The target is HMPREF1222_00687, a protein of the UPF0102 family from Treponema. The site addressed here combines hydrophobic side chains from its strands and helices with loops that carry both aromatic and acidic residues. The binder is a helical minibinder of 94 residues.

Target sequence: MTEERLGPAGEAFAAKWLERNGYSVIARNWRTRTGEIDIIAEKNETLIFFEVKTLPHTAFTDLDIIVGNRKQERICKTAKYFLLTHRKYNKMHIRFDVLVLPFDPRTTEEAEPVHLENAFEDYI

Starting binder sequence: MSKEELREKLKNPKYRRYYIKQITFKSRYFKSLAKQYPGAEELLKANRKLLKEVKEIKKDFPDDKRVRDAEKELKEIEKILEKKAKKDAKEAAQ

Computed backbone of the complex, before any changes:
């Protein structure tokens, strides 16, 4: 029997945490040819595109929490495709966030993610 | 990337905005980690390296508001990390 892999477990943990914190999760693992968005959620008339990073074994200062420029561009393009196909969100404020899990979500039930709001923006 | 290559890229305002945002993002991450975990001394050292880098960028672009705002925010985070590092040290000694 295959155990749940760390990435999917982290995304499941993040989705649950978001719902407990007042977010409405709209989609998970939303993919196009241009890229993938881990979680799409809304709160307070804001549509948020989340990148989830699960890093249980990395020293805190060595964590690669930075979303590189190329990946930011792909996420932004993918978010634009989402908006084109889901027009009810067209008038909402748009935000790109990162959730970091510096723990193993498969063995840790009560730890808090680190939520980094406005981690990047569409500036191109 | 060499220092010279970075300075050249930072002349582009769009790249400078991106680069400063990455620094600010990492500093905010250090602040958030310090709320939940001991070990703020290491985070403080890392944040001071980032602040030094921002100050060097400010020398080249003193009128860039994003650079000035980043410096201010990193200084505020430095103070938070200093307080937490002292608290961590007292708790470790008990």
């Amino acid at each position: 029997m295959t155990e749940e892999r760390l990435g999917p477990a982290g995304e499941a943990f993040a989705a649950k945490w978001l719902e407990r914190n007042g977010y409405s999760v709209i989609a998970r693992n939303w993919r196009t040819r241009t890229g993938e968005i881990d979680i799409i959620a809304e709160k307070n008339e804001t549509l948020i595109f989340f990148e989830v990073k699960t890093l249980p074994h990395t020293a805190f200062t060595d964590l690669d929490i930075i979303v590189g420029n190329r990946k930011q561009e792909r996420i932004c393009k993918t978010a634009k495709y989402f908006l084109l196909t889901h027009r009810k969100y067209n008038k909402m404020h748009i935000r790109f966030d990162v959730l970091v899990l510096p723990f193993d979500p498969r063995t840790t039930e009560e730890a808090e993610p680190v939520h980094l709001e406005n981690a990047f923006e569409d500036y191109i | 990337m060499s220092k010279e290559e970075l300075r050249e890229k930072l002349k582009n305002p769009k790249y400078r905005r991106y680069y400063i945002k990455q620094i600010t993002f990492k500093s905010r991450y250090f602040k958030s980690l310090a709320k939940q975990y001991p070990g703020a001394e290491e985070l403080l050292k890392a944040n001071r390296k980032l602040l030094k880098e921002v100050k060097e960028i400010k020398k080249d672009f003193p009128d860039d508001k994003r650079v000035r705002d980043a410096e201010k925010e990193l200084k505020e985070i430095e103070k938070i990390l200093e307080k937490k590092a002292k608290k961590d040290a007292k708790e470790a000694a008990q």

In the starting design, most of the interface comes from binder helix 2. At its center, F25 lies against target I65, I66, V98, L116 and A119, and Y29 against target L63, I65, V100, V114 and L116. Earlier in the helix, R17 forms a salt bridge with target E121, Y18 meets target N69 and Y123, and K21 hydrogen-bonds to the backbone of target N118. At the other end of the site, binder L33 and Y37 rest on target F60, and binder F30 and A46 on target T61.

All structures and effects on binding are computed rather than measured, and may be mistaken. Each variant is built on and compared with the baseline, the best design up to that point.

## Variant 1: F25Y

The substitution F25Y, in binder helix 2, is predicted to be harmful. Phenylalanine occupies the hydrophobic patch around target V98, L116 and A119, whereas the tyrosine variant cannot be placed reliably on the target. One plausible reason is the cost of burying a hydroxyl group among nonpolar side chains. The starting design remains the baseline.

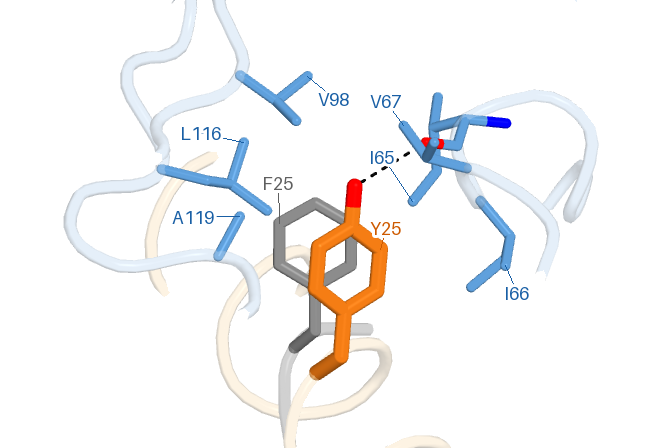
Binder F25Y, with the old side chain in gray, the new one in orange, and target residues including I66, V98, L116 and A119 in blue. Each close-up shows one of several predicted models, with close polar atoms joined by dashes; the text goes by what most predictions agree on, which may be fewer bonds.

## Variant 2: L33K

Further along helix 2, L33K is also predicted to be harmful and is not kept. Leucine rests on target F60, but with lysine the model gives no dependable arrangement of the complex. A charged group is probably a poor match for this nonpolar surface.

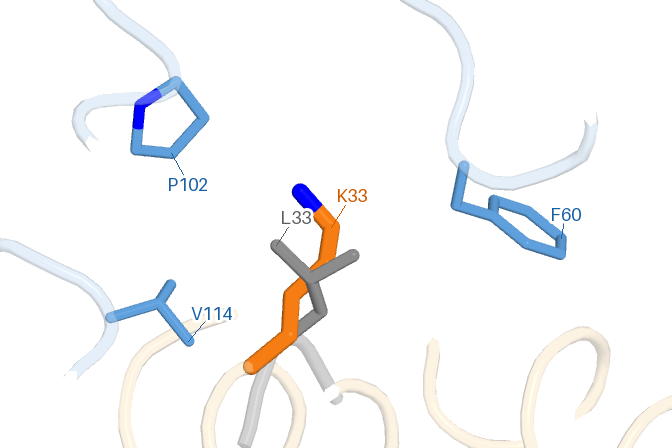
Binder L33K beside target F60, P102 and V114.

## Variant 3: K14M and Y37F

Together, K14M in helix 2 and Y37F in the following loop are predicted to be harmless, leaving the design about level with the baseline. Methionine settles against target Y123, which lysine only grazes, and phenylalanine retains the tyrosine's contact with target F60. Binder L33 also reaches target P102. The added contacts bring no evident advantage, and neither substitution is carried forward.

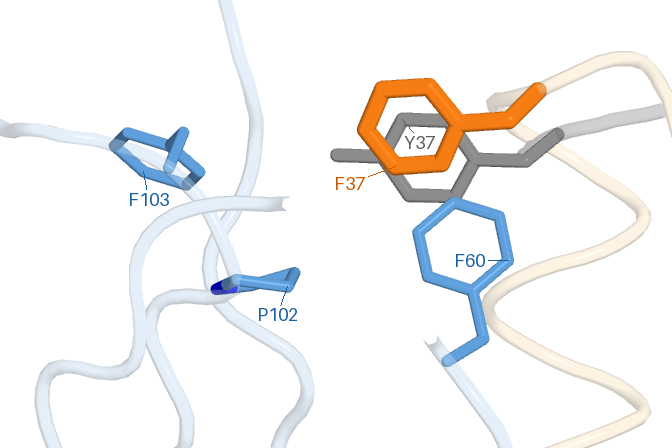
Binder Y37F with target F60, P102 and F103.

## Variant 4: S32G and L33M

The adjacent helix 2 substitutions S32G and L33M are predicted to be helpful. Serine lightly touches target V114 and L116, and glycine keeps only a marginal contact with the former. Methionine preserves leucine's contact with target F60 and extends to target P102, while binder L43 also comes against target F60. A flexible, nonpolar chain may fit well between these loop residues, although the benefit cannot be assigned to either substitution alone. Both enter the baseline.

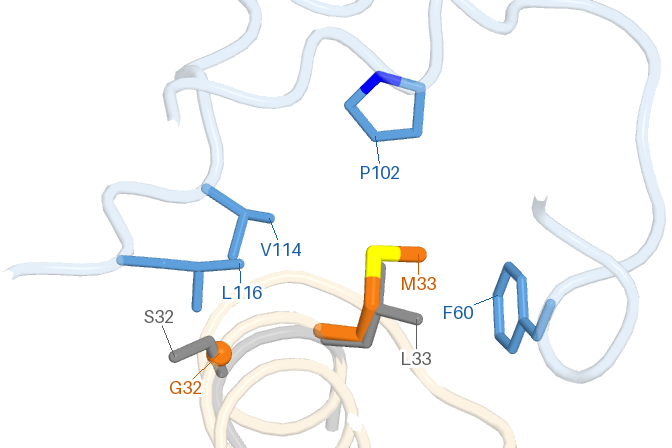
Binder S32G and L33M near target F60, P102, V114 and L116.

## Variant 5: Y18L

A harmful effect is predicted for Y18L, early in helix 2. In the baseline, tyrosine lies against target N69, while leucine meets target Y123 instead. Binder K26 gains contact with target L63, but binder Y29 loses target V114. The shorter side chain may seat the helix less well, and Y18 is retained.

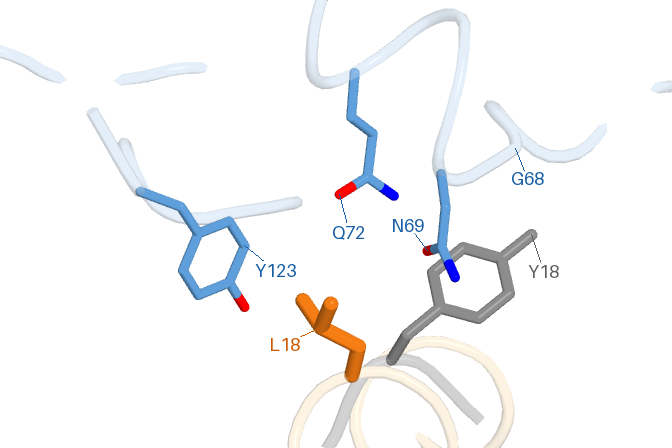
Binder Y18L with target G68, N69, Q72 and Y123.

## Variant 6: M33W

Enlarging binder position 33 through M33W is predicted to be harmful. Methionine spans target F60 and P102, whereas tryptophan keeps only the proline contact. Binder K26 and Y29 also lose target I66 and I65, respectively. Hydrophobicity alone appears insufficient here, perhaps because a broad, rigid ring cannot adapt to the space. Methionine stays.

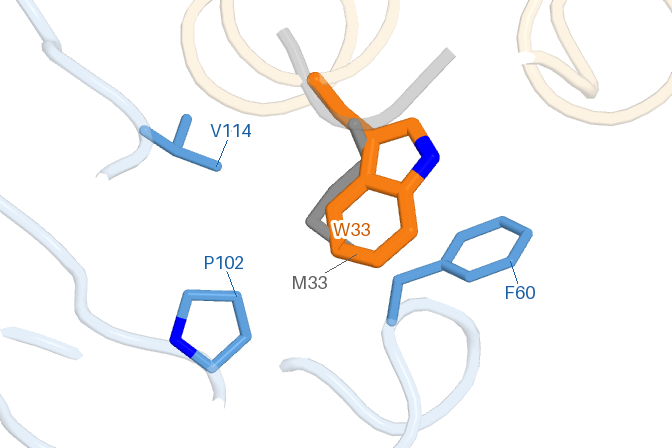
Binder M33W next to target F60, P102 and V114.

## Variant 7: E42H and L43E

In helix 3, the combination of E42H and L43E is predicted to be very harmful and is discarded. In the baseline, binder E42 only brushes target T61, while binder L43 rests on target F60. The variant has no reliable modelled placement. Putting a carboxylate beside the aromatic ring is a likely cause, but a contribution from the histidine cannot be excluded.

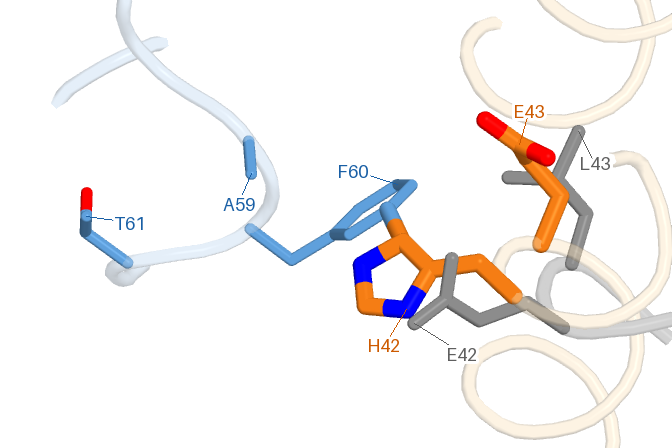
Binder E42H and L43E with target A59, F60 and T61.

## Variant 8: F30N

F30N, in helix 2, is predicted to be harmful, so the baseline is unchanged. Phenylalanine makes only a glancing contact with target T61 in this baseline, and asparagine is similarly peripheral to target F60 and T61. These slight contacts do not explain the result.

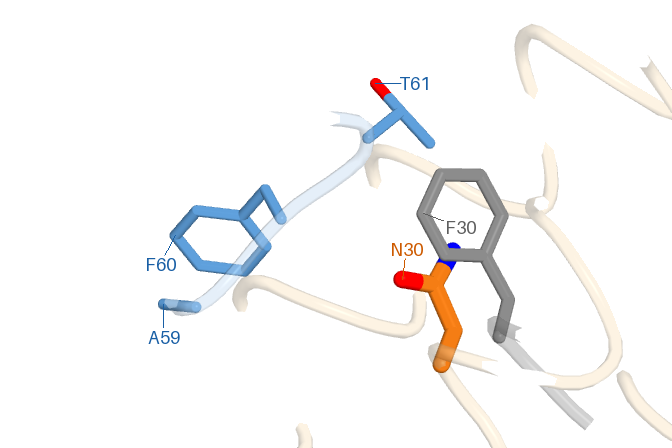
Binder F30N beside target A59, F60 and T61.

## Variant 9: F30R

At the same position, F30R is likewise predicted to be harmful. A faint contact with target T61 gives way to an equally faint one with target D64, with no salt bridge despite the opposite charges. Taken with F30N, this suggests a preference for a nonpolar side chain that the contacts alone do not reveal. Binder F30 is kept.

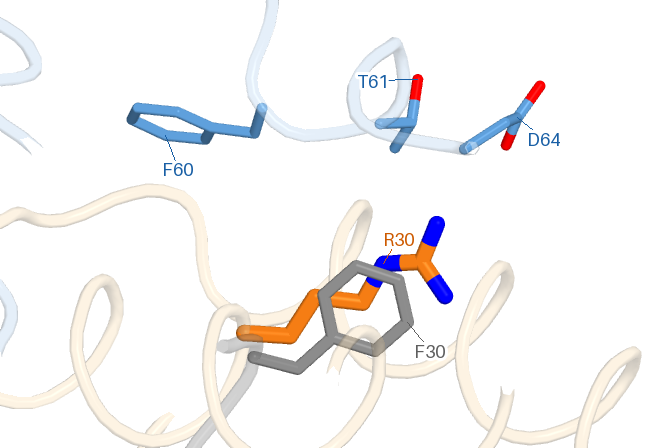
Binder F30R near target F60, T61 and D64.

## Variant 10: K26W

The helix 2 substitution K26W is predicted to be harmful and is not adopted. Lysine lies along target I66, and tryptophan keeps that contact while adding target D62 and L63. However, binder Y29 loses target V114. The bulky ring may disturb neighboring packing, and removing a positive charge near target D62 and D64 may also carry a cost.

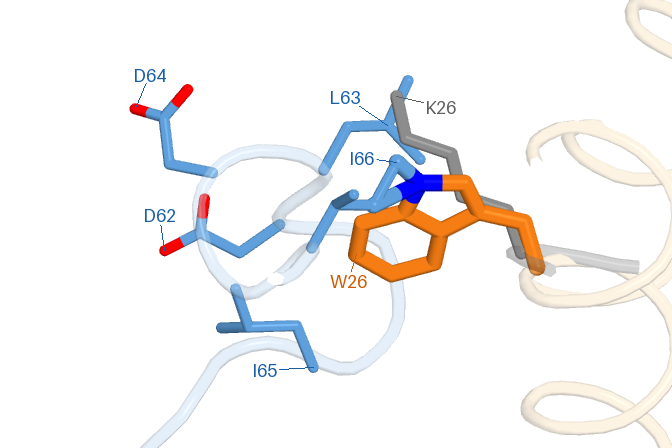
Binder K26W against the target segment from D62 to I66.

## Variant 11: Y18L and Q22F

Pairing Y18L with Q22F, one turn along helix 2, is predicted to be strongly harmful. The original tyrosine and glutamine meet target N69 and I66, respectively, while the variant yields no trustworthy model of the complex. Because Y18L alone does less damage to the same baseline, Q22F appears to add to the penalty, at least in this pairing. Neither is kept.

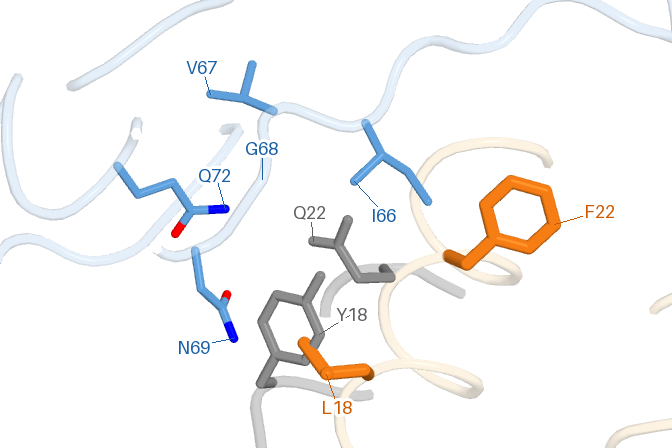
Binder Y18L and Q22F with target residues including I66, N69 and Q72.

## Variant 12: R28M and Y29S

R28M and Y29S, in the middle of helix 2, are jointly predicted to be harmful. Arginine skims target L116, E117 and N118, whereas methionine finds no consistent partner. Tyrosine covers target L63, I65, V100 and V114, but serine meets only target I65 and L116. Although binder M33 gains target L63, losing the large ring probably leaves this hydrophobic surface poorly covered. The two effects are not separated, and the baseline stands.

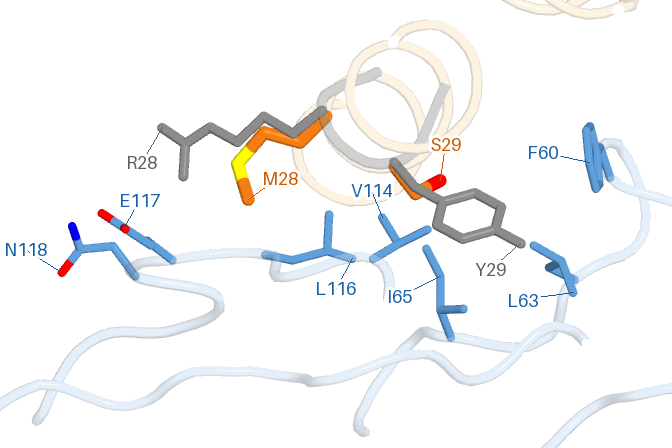
Binder R28M and Y29S with target residues including L63, I65, V114, L116 and N118.

## Variant 13: R66H

In binder helix 4, R66H is predicted to be harmless, with essentially no change in either direction. Arginine's marginal contact with target E121 disappears, histidine makes no lasting contact, and binder K21 gains target A119. This is consistent with a position on the fringe of the interface. The substitution is not carried forward.

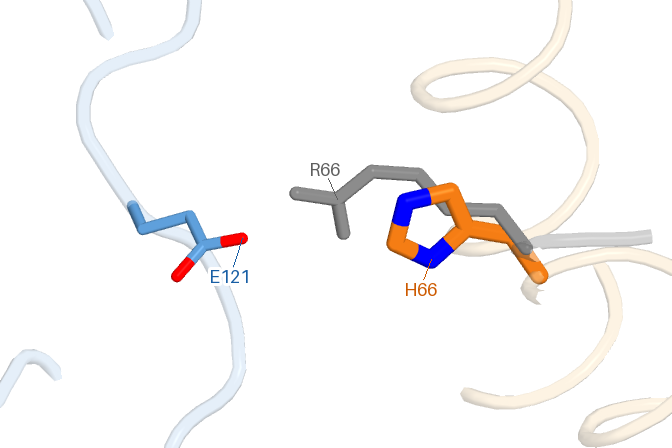
Binder R66H and target E121.

## Variant 14: Q36Y

At the end of helix 2, Q36Y is predicted to be helpful. Glutamine rests against target E112 and hydrogen-bonds to its backbone. Tyrosine maintains a hydrogen bond to that backbone while lying against target P102 and F103, a pairing of polar and ring contacts that plausibly accounts for the gain.

The binder also shifts on the target. Its K14 and Y15 now meet target Y123, with K14 hydrogen-bonding to the backbone, while binder Y18, K26 and Y29 lose target N69, I66 and I65, respectively. The benefit may therefore be partly nonlocal. Q36Y joins the baseline.

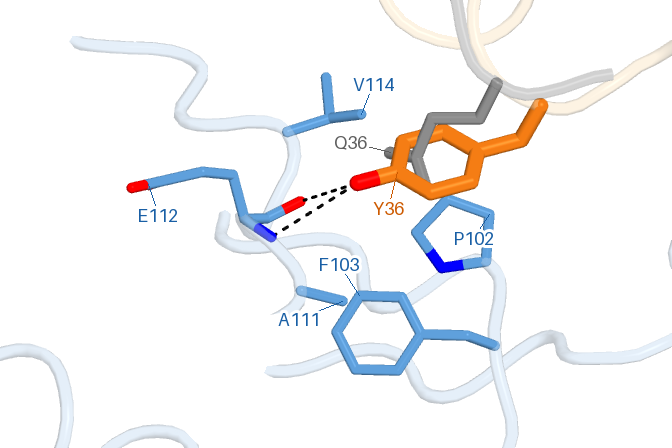
Binder Q36Y near target P102, F103 and E112, with the old binder superimposed on the new pose.

## Variant 15: F25V

Shortening the central helix 2 side chain through F25V is predicted to be helpful. Valine retains phenylalanine's contacts with target L116 and A119 but no longer reaches target V98. Elsewhere, binder M33 gains target F60 and binder K21 loses its packing against target E121. Hydrogen bonds from binder K14 and Q22 to target Y123 and Q72, respectively, also disappear.

The contacts alone do not readily explain the improvement. A compact, nonpolar residue may let the helix settle more comfortably, which would also fit the result for the larger, more polar tyrosine. F25V is carried forward.

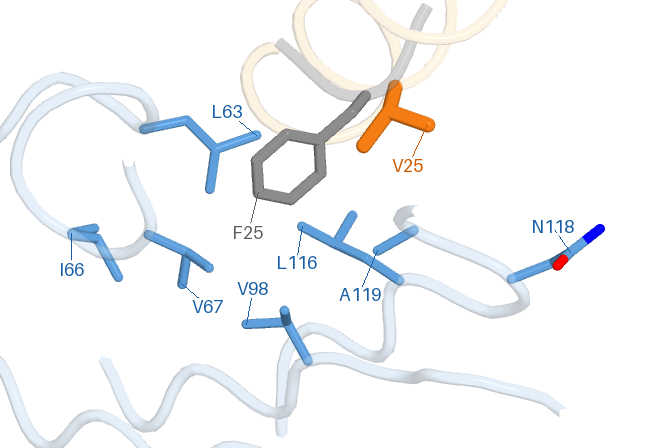
Binder F25V among target residues including I66, V98, L116 and A119.

## Variant 16: Y15R and Y36R

Introducing Y15R and Y36R at opposite ends of helix 2 is predicted to be harmful. Binder position 15 loses target Y123 and finds no stable replacement. Position 36 leaves target P102 and F103 to lie against target E112 and V114, and its backbone hydrogen-bond partner changes from target E112 to P113.

The binder moves, bringing its R17, Y18 and Q22 against target Y123, N69 and I66, respectively. Binder K26 loses a salt bridge with target D64, and binder Y29 loses both target L63 and a hydrogen bond to the backbone of target T61. Lost aromatic packing at either end could be responsible, and both tyrosines are retained.

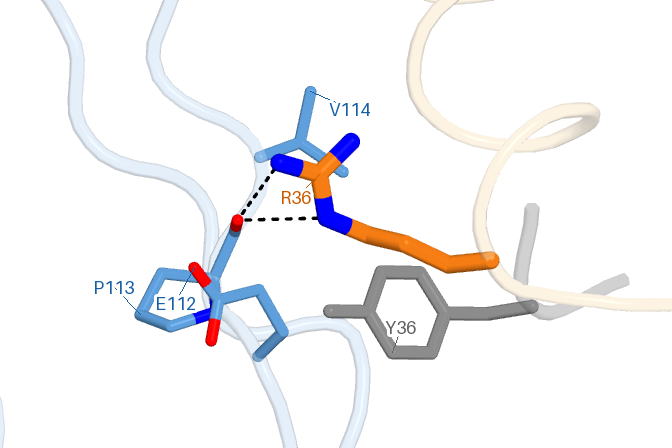
Binder Y36R with target E112, P113 and V114, the old binder overlaid on the new pose.

## Variant 17: G32Y

G32Y, in helix 2, is predicted to be severely harmful. Where glycine scarcely reaches target V114, tyrosine presses against target P113 and V114 and hydrogen-bonds to the proline's backbone. The binder shifts, so that its Y18, Q22 and Y29 gain target N69, I66 and I65, respectively. In exchange, binder Y15 loses target Y123, binder Y29 loses target F60, and the salt bridge from binder K26 to target D64 breaks. The large ring probably makes its contacts by displacing the helix from a better position. Glycine is kept.

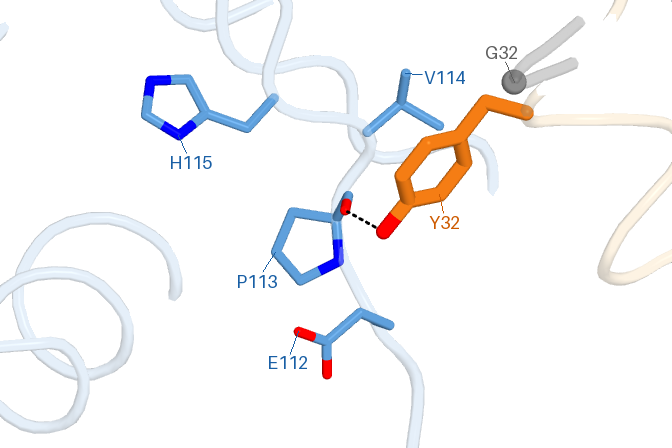
Binder G32Y beside target E112, P113, V114 and H115.

## The resulting design

The best design overall is variant 15, which carries F25V, S32G, L33M and Q36Y. It is predicted to be far better than the starting design, and its interface is modelled with confidence.

Final binder sequence: MSKEELREKLKNPKYRRYYIKQITVKSRYFKGMAKYYPGAEELLKANRKLLKEVKEIKKDFPDDKRVRDAEKELKEIEKILEKKAKKDAKEAAQ

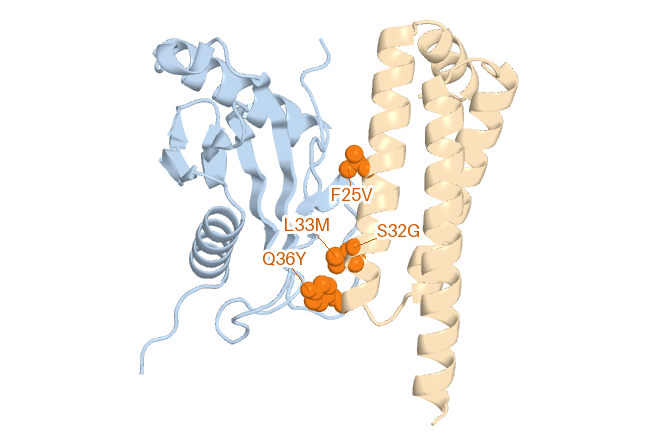
The whole final complex, with the target in pale blue, the binder in pale orange, and side chains that differ from the start as orange spheres.

## What the target asks of a binder

The predictions favor a helix with a nonpolar center whose side chains are sized to the target surface. Binder position 25 does best with compact valine against target L116 and A119, while the larger binder Y29 covers target F60, L63, I66, V100 and L116. Around target F60, the favored arrangement is a hydrophobic cluster of binder F30, M33, Y37 and L43. Flexible methionine at 33 and glycine at 32 are supported as a pair.

Toward the edges, the predictions favor tyrosine at binder position 36, where it combines packing against target P102 and F103 with a hydrogen bond to the backbone of target E112. At the opposite end, binder K14, Y15 and Y18 gather around target Y123. Basic residues complete the modelled interface, with binder R17 and K21 pairing with target E121 and binder K26 with target D64.

The predictions disfavor tyrosine at binder position 25, leucine at 18, polar replacements at 30, lysine at 33, and bulky rings at 26, 33 and especially 32. Paired substitutions also argue, less directly, against shrinking binder Y29, placing a charge at 15, 36 or 43, or putting phenylalanine at 22. On this target, a larger side chain can gain contacts of its own and still worsen the predicted fit of the binder as a whole.